The starting design is a helical minibinder of 87 residues with no well-defined predicted position on its target, a bacterial cytotoxin. All structures and outcomes described here come from computation, and none from experiment.

Target sequence: MPQKFRLLTTGRFERQAIKLPAAIYQQLTRRLQLLETNPRHPSLQTHEVKHAAGDYAGKIFEAYINKQYRFTWEYGPGSGEITLRNTDNHDDCLKKP

Starting design: DAKKSFEKLKKFIKKVLKGDLTFDSMYEVFREAADFFEKYFGEDPYSSLGSLQFYFLTNFDSFSKEEKRKFLEKYLKKVVKKYEELQ

The predicted pose of the binder on its target:
């Protein structure tokens, strides 16, 4: 049985997610299912956000929803947990990871 | 006028409760409620309602229609309670 991360959300992430087009939000939910089972799944194209530090003494990562939309996340605060940070179109997501 | 707009919001949610409870229709409920509270009360659209909708939408396909209906009924009660608290 695959071990899953517990996905935790934030006010900022949910505020940004509800502003997405409905079809993009639905794609996001499928990407989050991949994230919780394998953060390194190739479809996510996970990569470190340079020059940014998370709230739990670690790195911030960016992953793809599709070509035009992204989300950011970090490990923690607890073991086996992932915190969702931001989501937006490609140009804006990294302005405030 | 917040009261008139809130009655429209409630009517919309009740209409969705009677329908097919599709992802799009329920997403639109959450978006309309968030917009309402932000517009009339300056409320952060995330507020106490956000965590509930996030869990539900993330797991949408794993819920039966009856589970979706019960969720939306619970959501409507929270929306009404939140409006009454902000009056």
């Amino acid at each position: 049985m695959p071990q899953k991360f517990r996905l935790l959300t934030t006010g900022r992430f949910e505020r940004q997610a509800i502003k997405l087009p409905a079809a993009i939000y639905q794609q996001l939910t499928r990407r989050l299912q991949l994230l919780e089972t394998n953060p390194r799944h190739p479809s996510l194209q996970t990569h470190e956000v340079k020059h940014a530090a998370g709230d739990y003494a670690g790195k911030i990562f960016e992953a793809y929803i599709n070509k035009q939309y992204r989300f950011t996340w970090e490990y923690g605060p607890g073991s086996g947990e992932i915190t969702l940070r931001n989501t937006d179109n490609h140009d804006d997501c990294l302005k405030k990871p | 006028d917040a009261k008139k707009s809130f009655e429209k919001l409630k009517k919309f949610i009740k209409k969705v409760l009677k329908g097919d409870l599709t992802f799009d229709s329920m997403y639109e409920v959450f978006r309309e409620a968030a917009d309402f509270f932000e517009k009339y009360f300056g409320e952060d659209p995330y507020s106490s309602l956000g965590s509930l909708q996030f869990y539900f939408l993330t797991n949408f396909d794993s819920f039966s229609k009856e589970e979706k209906r019960k969720f939306l009924e619970k959501y409507l009660k929270k929306v009404v309670k939140k409006y009454e608290e902000l009056q």

Each design is compared with the parent sequence, the best one up to that point. Substitutions are always in the binder, and the residues they contact belong to the target.

## Design 1

Tyr46→Arg and Thr58→Asp add charges to helix 3, at positions with no assignable contacts. Predicted affinity decreases. The binder still finds no definite position, so there are no contacts to explain the loss.

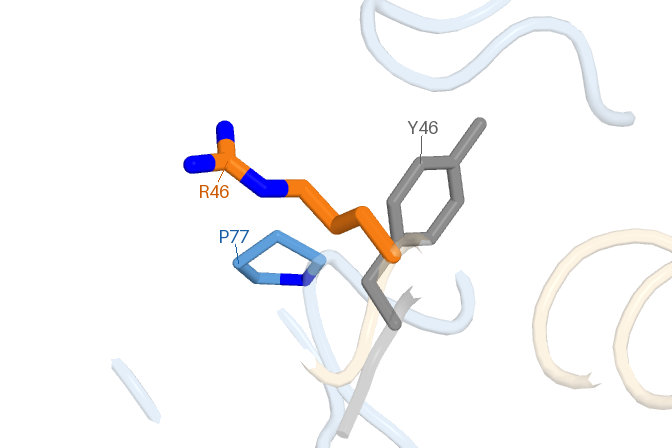
Tyr46→Arg near target Pro77, with the old binder laid onto the new pose, the old side chain gray, the new one orange and the target blue. Each close-up shows one of several predicted models, with close polar atoms joined by dashes; the text goes by what most predictions agree on, which may be fewer bonds.

## Design 2

Phe23→Leu and Phe30→Glu in helix 2 accompany Pro45→Lys and Phe54→Leu in helix 3, all at positions without known partners. The result is a poorer predicted binder, again with an uncertain placement. Removing three aromatic rings may deplete the surface available for binding.

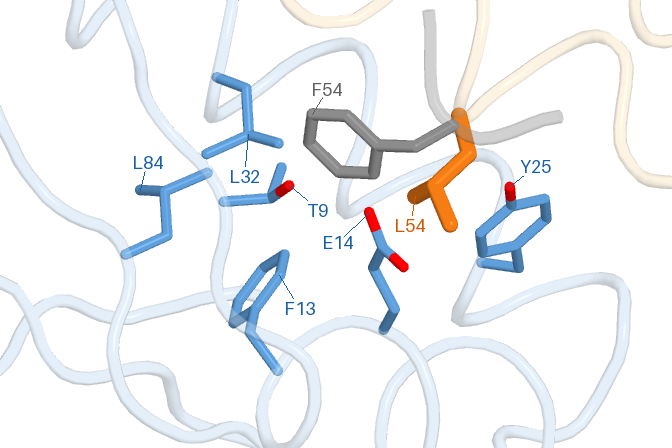
Phe54→Leu among target Thr9, Phe13, Tyr25 and Leu32.

## Design 3

Tyr27→His in helix 2 is combined with Gln53→Thr and Leu57→Ile in helix 3, where the old residues have no defined contacts. Predicted affinity increases, and all three are carried forward.

The binder now takes up a definite position. His27 hydrogen-bonds to the backbone of target Ile18 and Leu20 and rests against Ala22 and Tyr25, where a helix gives way to a short loop. Ile57 also meets Tyr25, while Thr53 has no persistent partner. Histidine plausibly suits this spot by combining a compact ring with hydrogen bonding, although its contribution is not isolated.

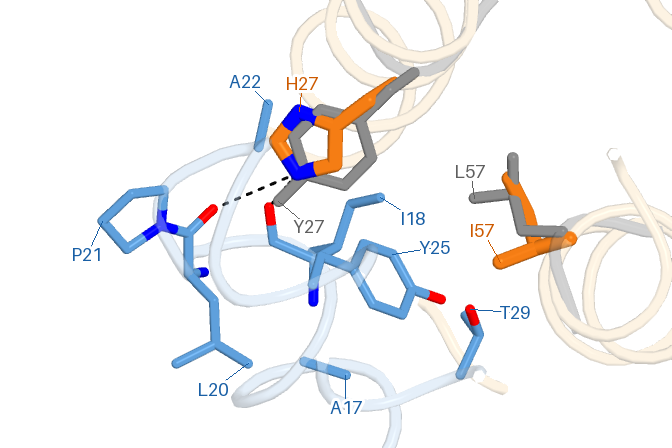
Tyr27→His and Leu57→Ile beside target Ile18, Leu20, Ala22 and Tyr25.

## Design 4

Tyr46→Asn and Phe54→Ile replace two rings in helix 3. Tyr46 lies against target Thr9, Thr10, Gly11 and Glu14, and Phe54 against Thr9, Glu14 and Leu84. This design is a poorer predicted binder, and its placement becomes uncertain. The smaller side chains probably cover too little of the target's strand and helix surface.

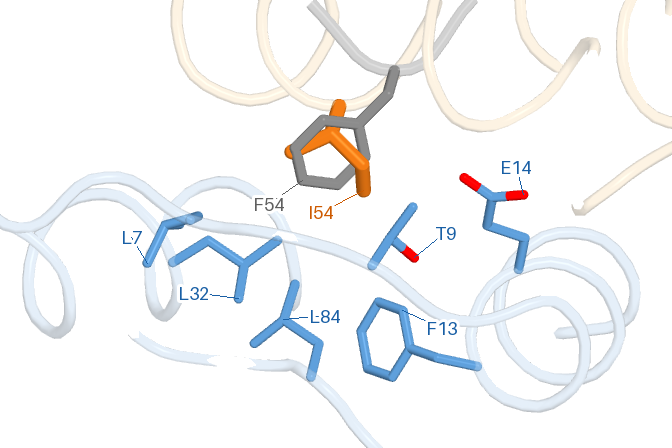
Phe54→Ile with target Thr9, Phe13, Glu14 and Leu84.

## Design 5

Helix 2 receives Phe23→Tyr, Asp24→Glu and Phe30→Met. Phe23 leans on target Tyr25 and Gln26, while Asp24 only grazes Ala22, as Phe30 does Ile18. Predicted affinity decreases, and no clear binding mode remains. The changes are chemically modest, and the contacts do not reveal which is responsible.

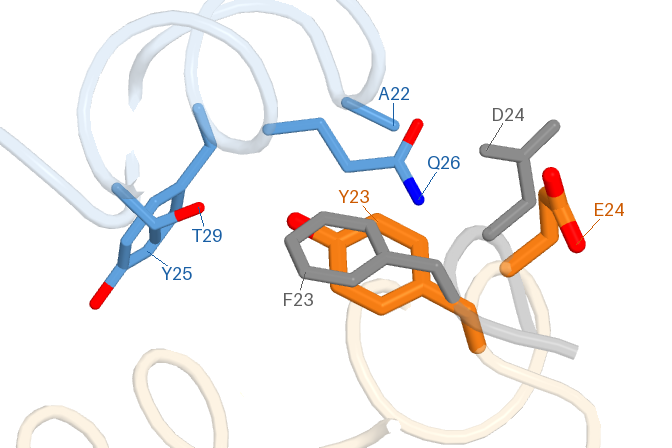
Phe23→Tyr and Asp24→Glu near target Ala22, Tyr25 and Gln26.

## Design 6

His27→Glu replaces the residue bonded to the backbone of target Ile18 and Leu20. With it come Asp44→Glu, at a salt bridge to Arg15, and Ile57→Val, at a contact with Tyr25. Predicted affinity falls sharply, and the binder loses its defined position. A likely contributor is Glu27, whose carboxylate cannot donate hydrogen bonds to backbone carbonyls. The shorter Val57 may also reach Tyr25 less well.

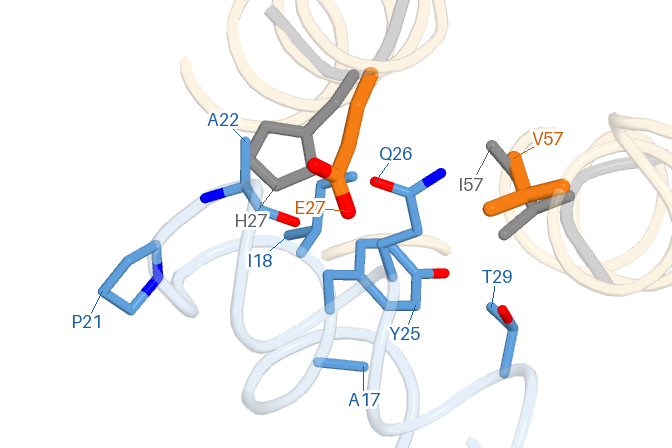
His27→Glu and Ile57→Val, laid onto the earlier design's pose, near target Ile18, Ala22 and Tyr25.

## Design 7

Thr58→Tyr changes a helix 3 residue whose only contact is a backbone hydrogen bond to target Gln33. The design is a much better predicted binder and becomes the parent sequence.

Tyr58 sits against Leu7, Thr29, Leu32 and Gln33, and hydrogen-bonds to Glu36 and the backbone of Gln33. Tyrosine appears to match this patch, offering a ring for its nonpolar part and a hydroxyl for its polar edge. Elsewhere, binder Phe23 reaches Ala22, Phe54 reaches Phe13, and Ser51 gains a backbone hydrogen bond to Glu14, while binder Arg31, Pro45 and Tyr46 each give up a contact.

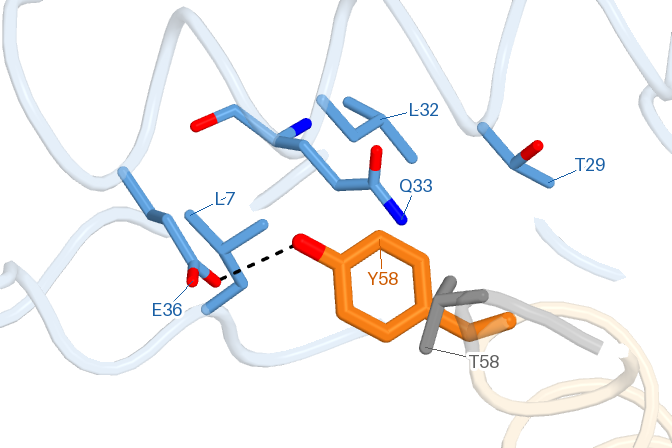
Thr58→Tyr among target Leu7, Thr29, Leu32, Gln33 and Glu36.

## Design 8

Phe23→His, Gly50→Thr and Tyr58→Asn are made together. Phe23 touches target Ala22 and Gln26, Gly50 brushes Glu14, and Tyr58 spans the patch around Leu32. There is a large decrease in predicted affinity, with no reliable placement. Losing the tyrosine is the likeliest cause, since asparagine is too small to cover the same surface, but the other substitutions may contribute.

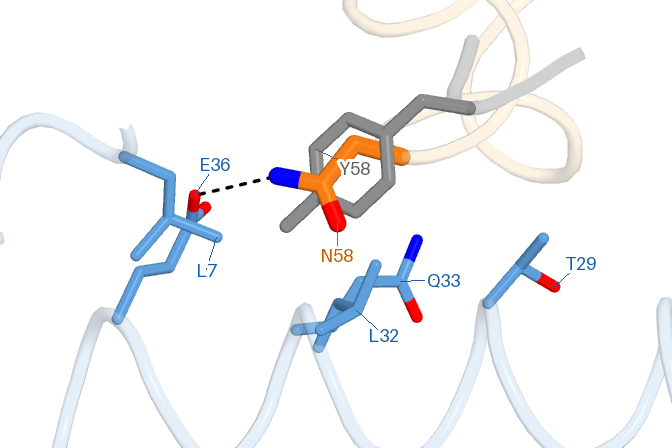
Tyr58→Asn facing target Leu7, Leu32, Gln33 and Glu36.

## Design 9

Phe30→Leu alters a contact with target Ile18, and Glu38→Ala replaces the helix 2 partner in a salt bridge with Lys19. The pair makes a far poorer predicted binder.

Leu30 still touches Ile18, but Ala38 has no lasting contact. Binder Ser51 also loses its bond to Glu14, and Phe54 separates from Phe13. The missing charge pair and the smaller side chain over Ile18 may together loosen the fit of both helices.

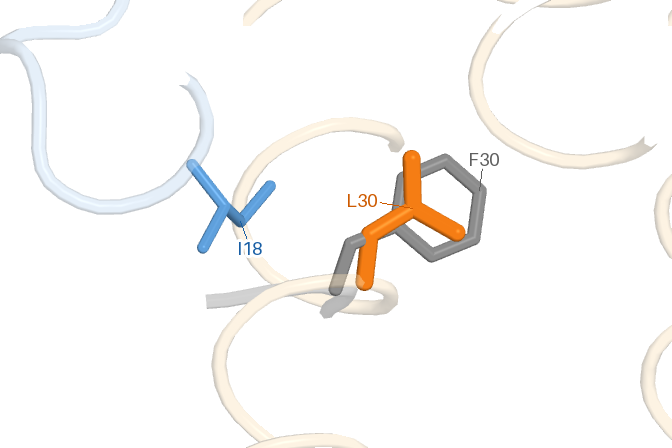
Phe30→Leu against target Ile18.

## Design 10

Glu38→Pro replaces the partner of target Lys19, and Phe54→Leu replaces a ring set among Thr9, Phe13 and Leu32. Predicted affinity decreases.

The binder shifts, leaving Pro38 unengaged and Leu54 against Leu7. Binder Tyr46, Leu52 and Thr53 find new contacts, but Phe23 leaves Ala22, Ser51 loses its bond to Glu14, and Ile57 leaves Tyr25. Proline may distort helix 2, and leucine probably fills the phenylalanine's site less completely.

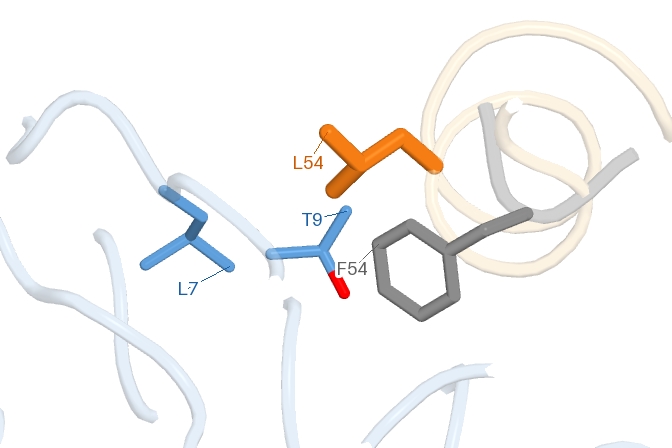
Phe54→Leu near target Leu7 and Thr9, with the old binder laid onto the new pose.

## Design 11

Asp1→Met changes the binder's N-terminal residue, which has no regular contact with the target. The design is a poorer predicted binder. Met1 is equally uninvolved, so the interface offers no explanation.

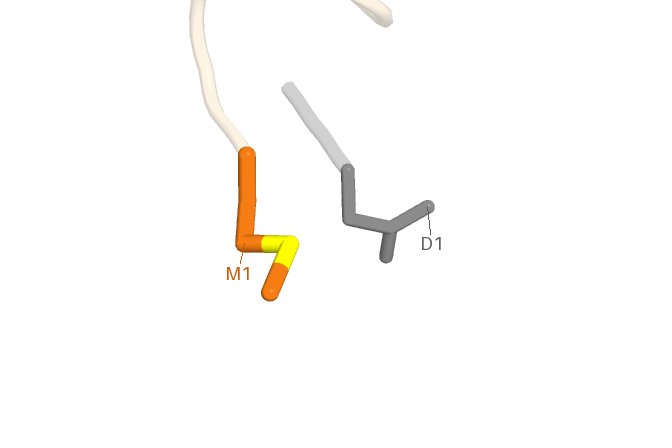
Asp1→Met, with no target residue close enough to be drawn.

## Design 12

Phe23→Ile, Glu38→Leu and Glu43→Gly affect, respectively, contacts with target Ala22 and Gln26, the salt bridge with Lys19, and a glancing contact with Arg15. Predicted affinity drops steeply, and the binding position becomes undefined. Removing two acids near the target's basic residues probably costs electrostatic attraction, though the lost ring could matter too.

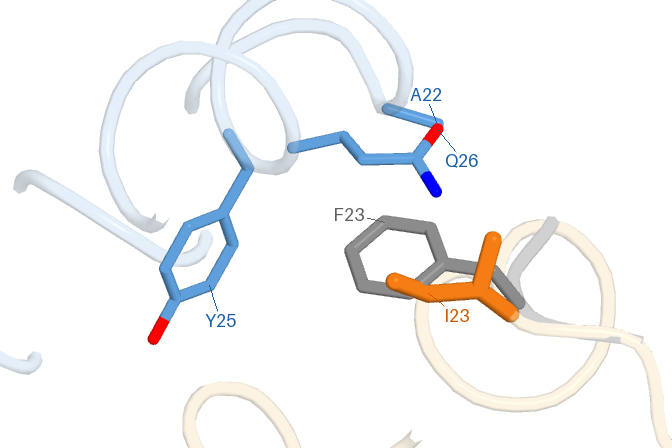
Phe23→Ile, laid onto the earlier design's pose, beside target Ala22, Tyr25 and Gln26.

## Design 13

Glu43→Tyr changes a residue at the fringe of target Arg15, and Tyr58→Lys replaces the ring lying across Leu7, Thr29, Leu32 and Gln33. A poorer predicted binder results.

Tyr43 makes no stable contact. Lys58 has a backbone hydrogen bond to Gln33 and a salt bridge with Glu36, but none of the ring's packing. Binder Tyr46 and Phe54 move against Glu14, while the Glu38 salt bridge and the Ser51 hydrogen bond disappear. A complementary charge seems not to make up for these losses.

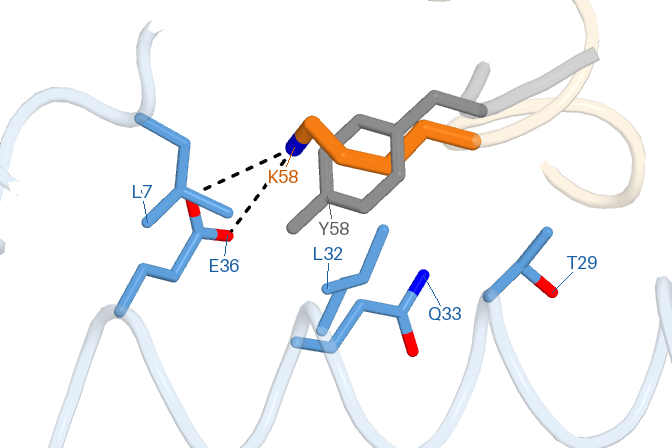
Tyr58→Lys with target Leu32, Gln33 and Glu36.

## Design 14

The substitutions are Glu38→Asp, Asp44→Glu, Tyr46→Trp and Ile57→Tyr. In the parent sequence, Glu38 pairs with target Lys19, Asp44 no longer has a steady partner, Tyr46 touches Ile18, and Ile57 touches Tyr25. Predicted affinity increases, and all four are retained.

Trp46 extends over Glu14, Arg15 and Ile18, and Tyr57 reaches both Ile18 and Tyr25. Asp38 pairs with Arg15, while Glu44 remains free. Binder His27 loses its bond to the Ile18 backbone and its contact with Tyr25, and Phe30 leaves Ile18. Broader coverage by the larger rings may outweigh these losses, but no single substitution can be credited.

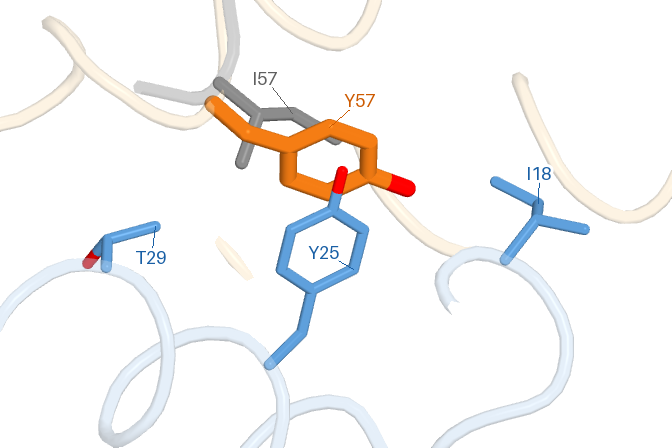
Ile57→Tyr near target Ile18, Tyr25 and Thr29.

## Design 15

Ala34→Phe enlarges a helix 2 residue with no consistent contact, and Tyr57→Leu restores the starting residue where tyrosine touches target Ile18 and Tyr25. This is a better predicted binder, and it becomes the parent sequence.

Phe34 lies over Arg15, Ile18 and Lys19, whose side chains all offer nonpolar carbon to a ring. Leu57 keeps the Tyr25 contact. Binder His27 recovers its Ile18 backbone bond and its Tyr25 contact, and Phe30 returns to Ile18. Plausibly, Phe34 adds buried surface while the smaller Leu57 lets helix 2 settle back.

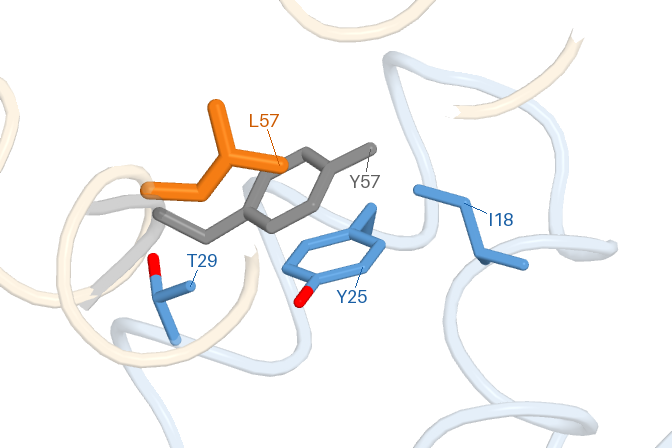
Tyr57→Leu near target Ile18, Tyr25 and Thr29.

## Design 16

Tyr58→Glu replaces a residue that rests on target Thr29, Leu32 and Gln33 and hydrogen-bonds to Glu36 and the backbone of Leu32 and Gln33. Predicted affinity decreases.

Glu58 retains only a backbone hydrogen bond to Gln33 and places its negative charge close to Glu36. Repulsion probably adds to the cost of losing the ring. With lysine also failing to help, the position appears to need more than a charge of either sign.

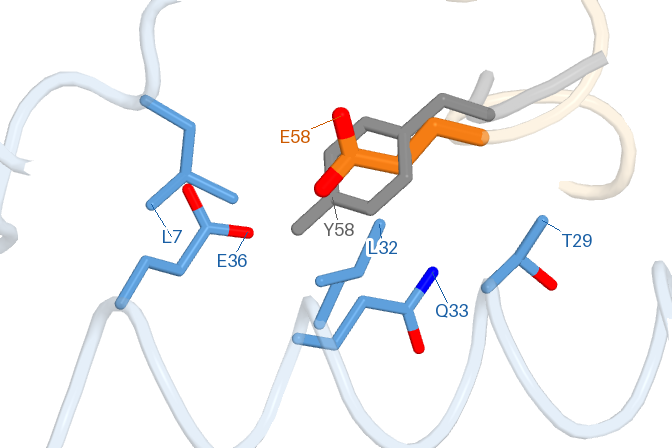
Tyr58→Glu facing target Thr29, Leu32, Gln33 and Glu36.

## Design 17

His27→Trp, Phe30→Trp, Arg31→Val and Trp46→Tyr change four residues around target Ile18. His27 bonds to the backbone of Ile18 and Leu20, Phe30 touches Ile18, Arg31 lies along Ile18 and Lys19 and bonds to the Lys19 backbone, and Trp46 covers Glu14, Arg15 and Ile18.

The design is a much poorer predicted binder, without a settled position. Two tryptophans may crowd this region, and the valine side chain cannot form hydrogen bonds.

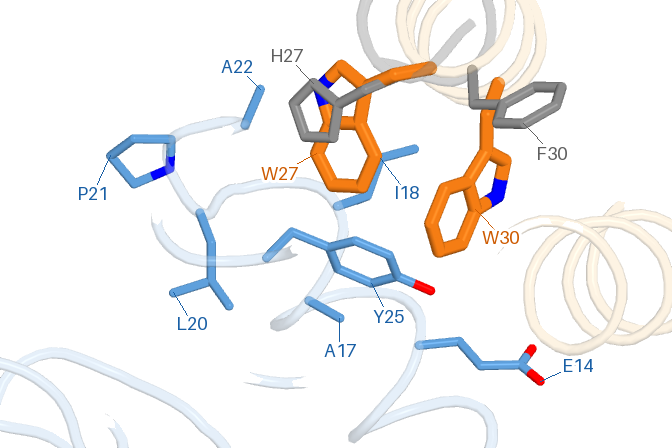
His27→Trp and Phe30→Trp near target Ile18, Leu20, Ala22 and Tyr25.

## Design 18

Phe30→Leu and Arg31→Ala replace residues touching target Ile18, the arginine also bonding to the Lys19 backbone. Ser47→Thr alters a marginal contact with Glu14, and Leu57→Gln a contact with Tyr25. Predicted affinity decreases greatly.

Leu30 and Gln57 keep their partners, but Ala31 scarcely reaches Ile18, and binder His27 loses its bond to the Ile18 backbone. Thr47 gains a hydrogen bond to Arg15, and binder Asp61 a salt bridge with target Arg30. These additions apparently cannot offset a weaker grip on the backbone at Ile18 and Lys19.

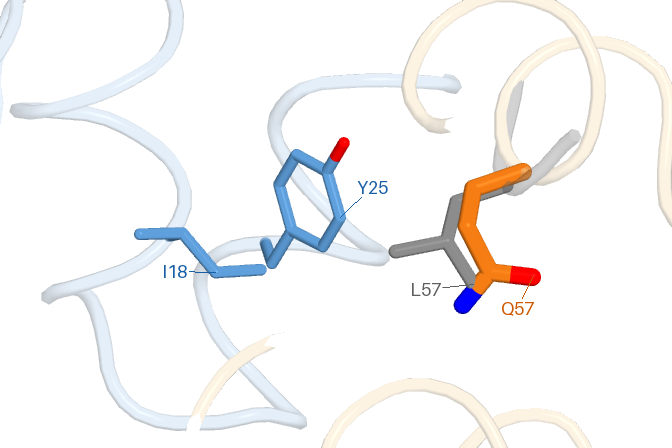
Leu57→Gln beside target Ile18 and Tyr25.

## Design 19

Gly50→Ile adds a branched side chain where helix 3 only skims target Glu14. The design is a poorer predicted binder.

Ile50 presses against Glu14, and binder Trp46 loses its contacts with Glu14 and Ile18. Binder Ser51 exchanges its backbone hydrogen bond to Glu14 for a different hydrogen bond to that residue. Glycine probably permits a close approach that added bulk obstructs.

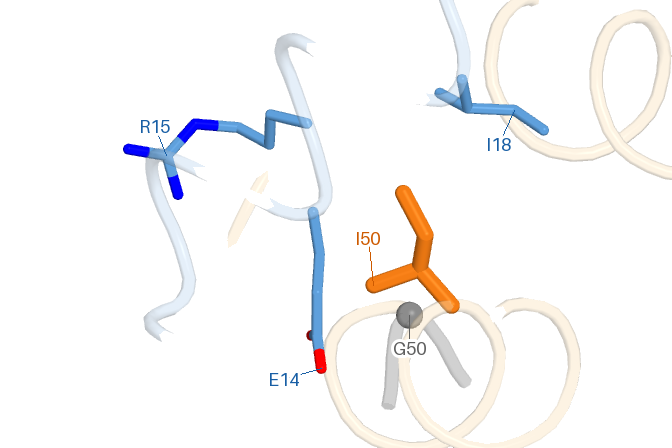
Gly50→Ile with target Glu14, Arg15 and Ile18.

## The final design and the target's preferences

Design 15 is the best overall, a far better predicted binder than the starting design, with a well-defined modelled interface. It carries Tyr27→His, Ala34→Phe, Glu38→Asp, Asp44→Glu, Tyr46→Trp, Gln53→Thr and Thr58→Tyr.

Final design: DAKKSFEKLKKFIKKVLKGDLTFDSMHEVFREAFDFFDKYFGEEPWSSLGSLTFYFLYNFDSFSKEEKRKFLEKYLKKVVKKYEELQ

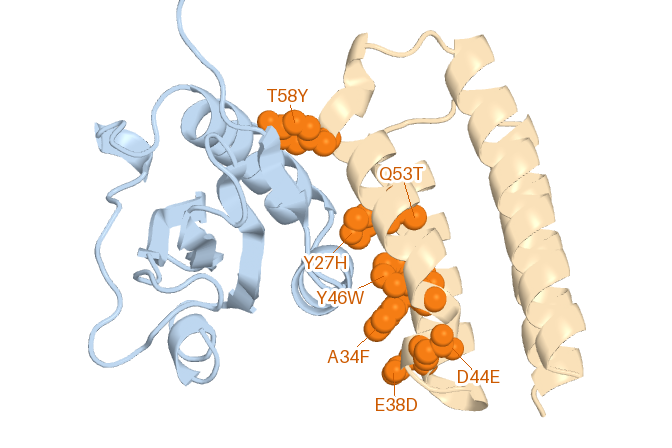
The whole final complex, with the target pale blue, the binder pale orange and the side chains that differ from the start as orange spheres.

The predictions favor two binder helices laid across the target's helical surface from Phe13 to Glu36 and the adjoining strand. The firmest preference, supported by single substitutions, is for tyrosine at binder position 58, covering target Thr29, Leu32 and Gln33 and hydrogen-bonding to Glu36. A small residue, as with Gly50, is favored opposite Glu14.

The other preferences are inferred from combined substitutions. Binder His27 and Arg31 supply hydrogen bonds to the target backbone from Ile18 to Leu20. Aromatic rings at 30, 34 and 46 surround Ile18, while Phe23 meets Tyr25 and Gln26, and Phe54 sits among Thr9, Phe13 and Leu32. A medium nonpolar side chain at 57 suits Tyr25. Acids at 38 and 43 complement the basic patch of Arg15 and Lys19, with Glu43 forming the salt bridge to Arg15 in the final model.

The predictions argue against charged or small residues at 58, bulk at 50, smaller side chains at 54, replacement of His27, Arg31, Phe23 or Phe30, and removal of the acid at 38. They give no support to adding a salt bridge or hydrogen bond at the expense of aromatic packing or bonds to the target backbone.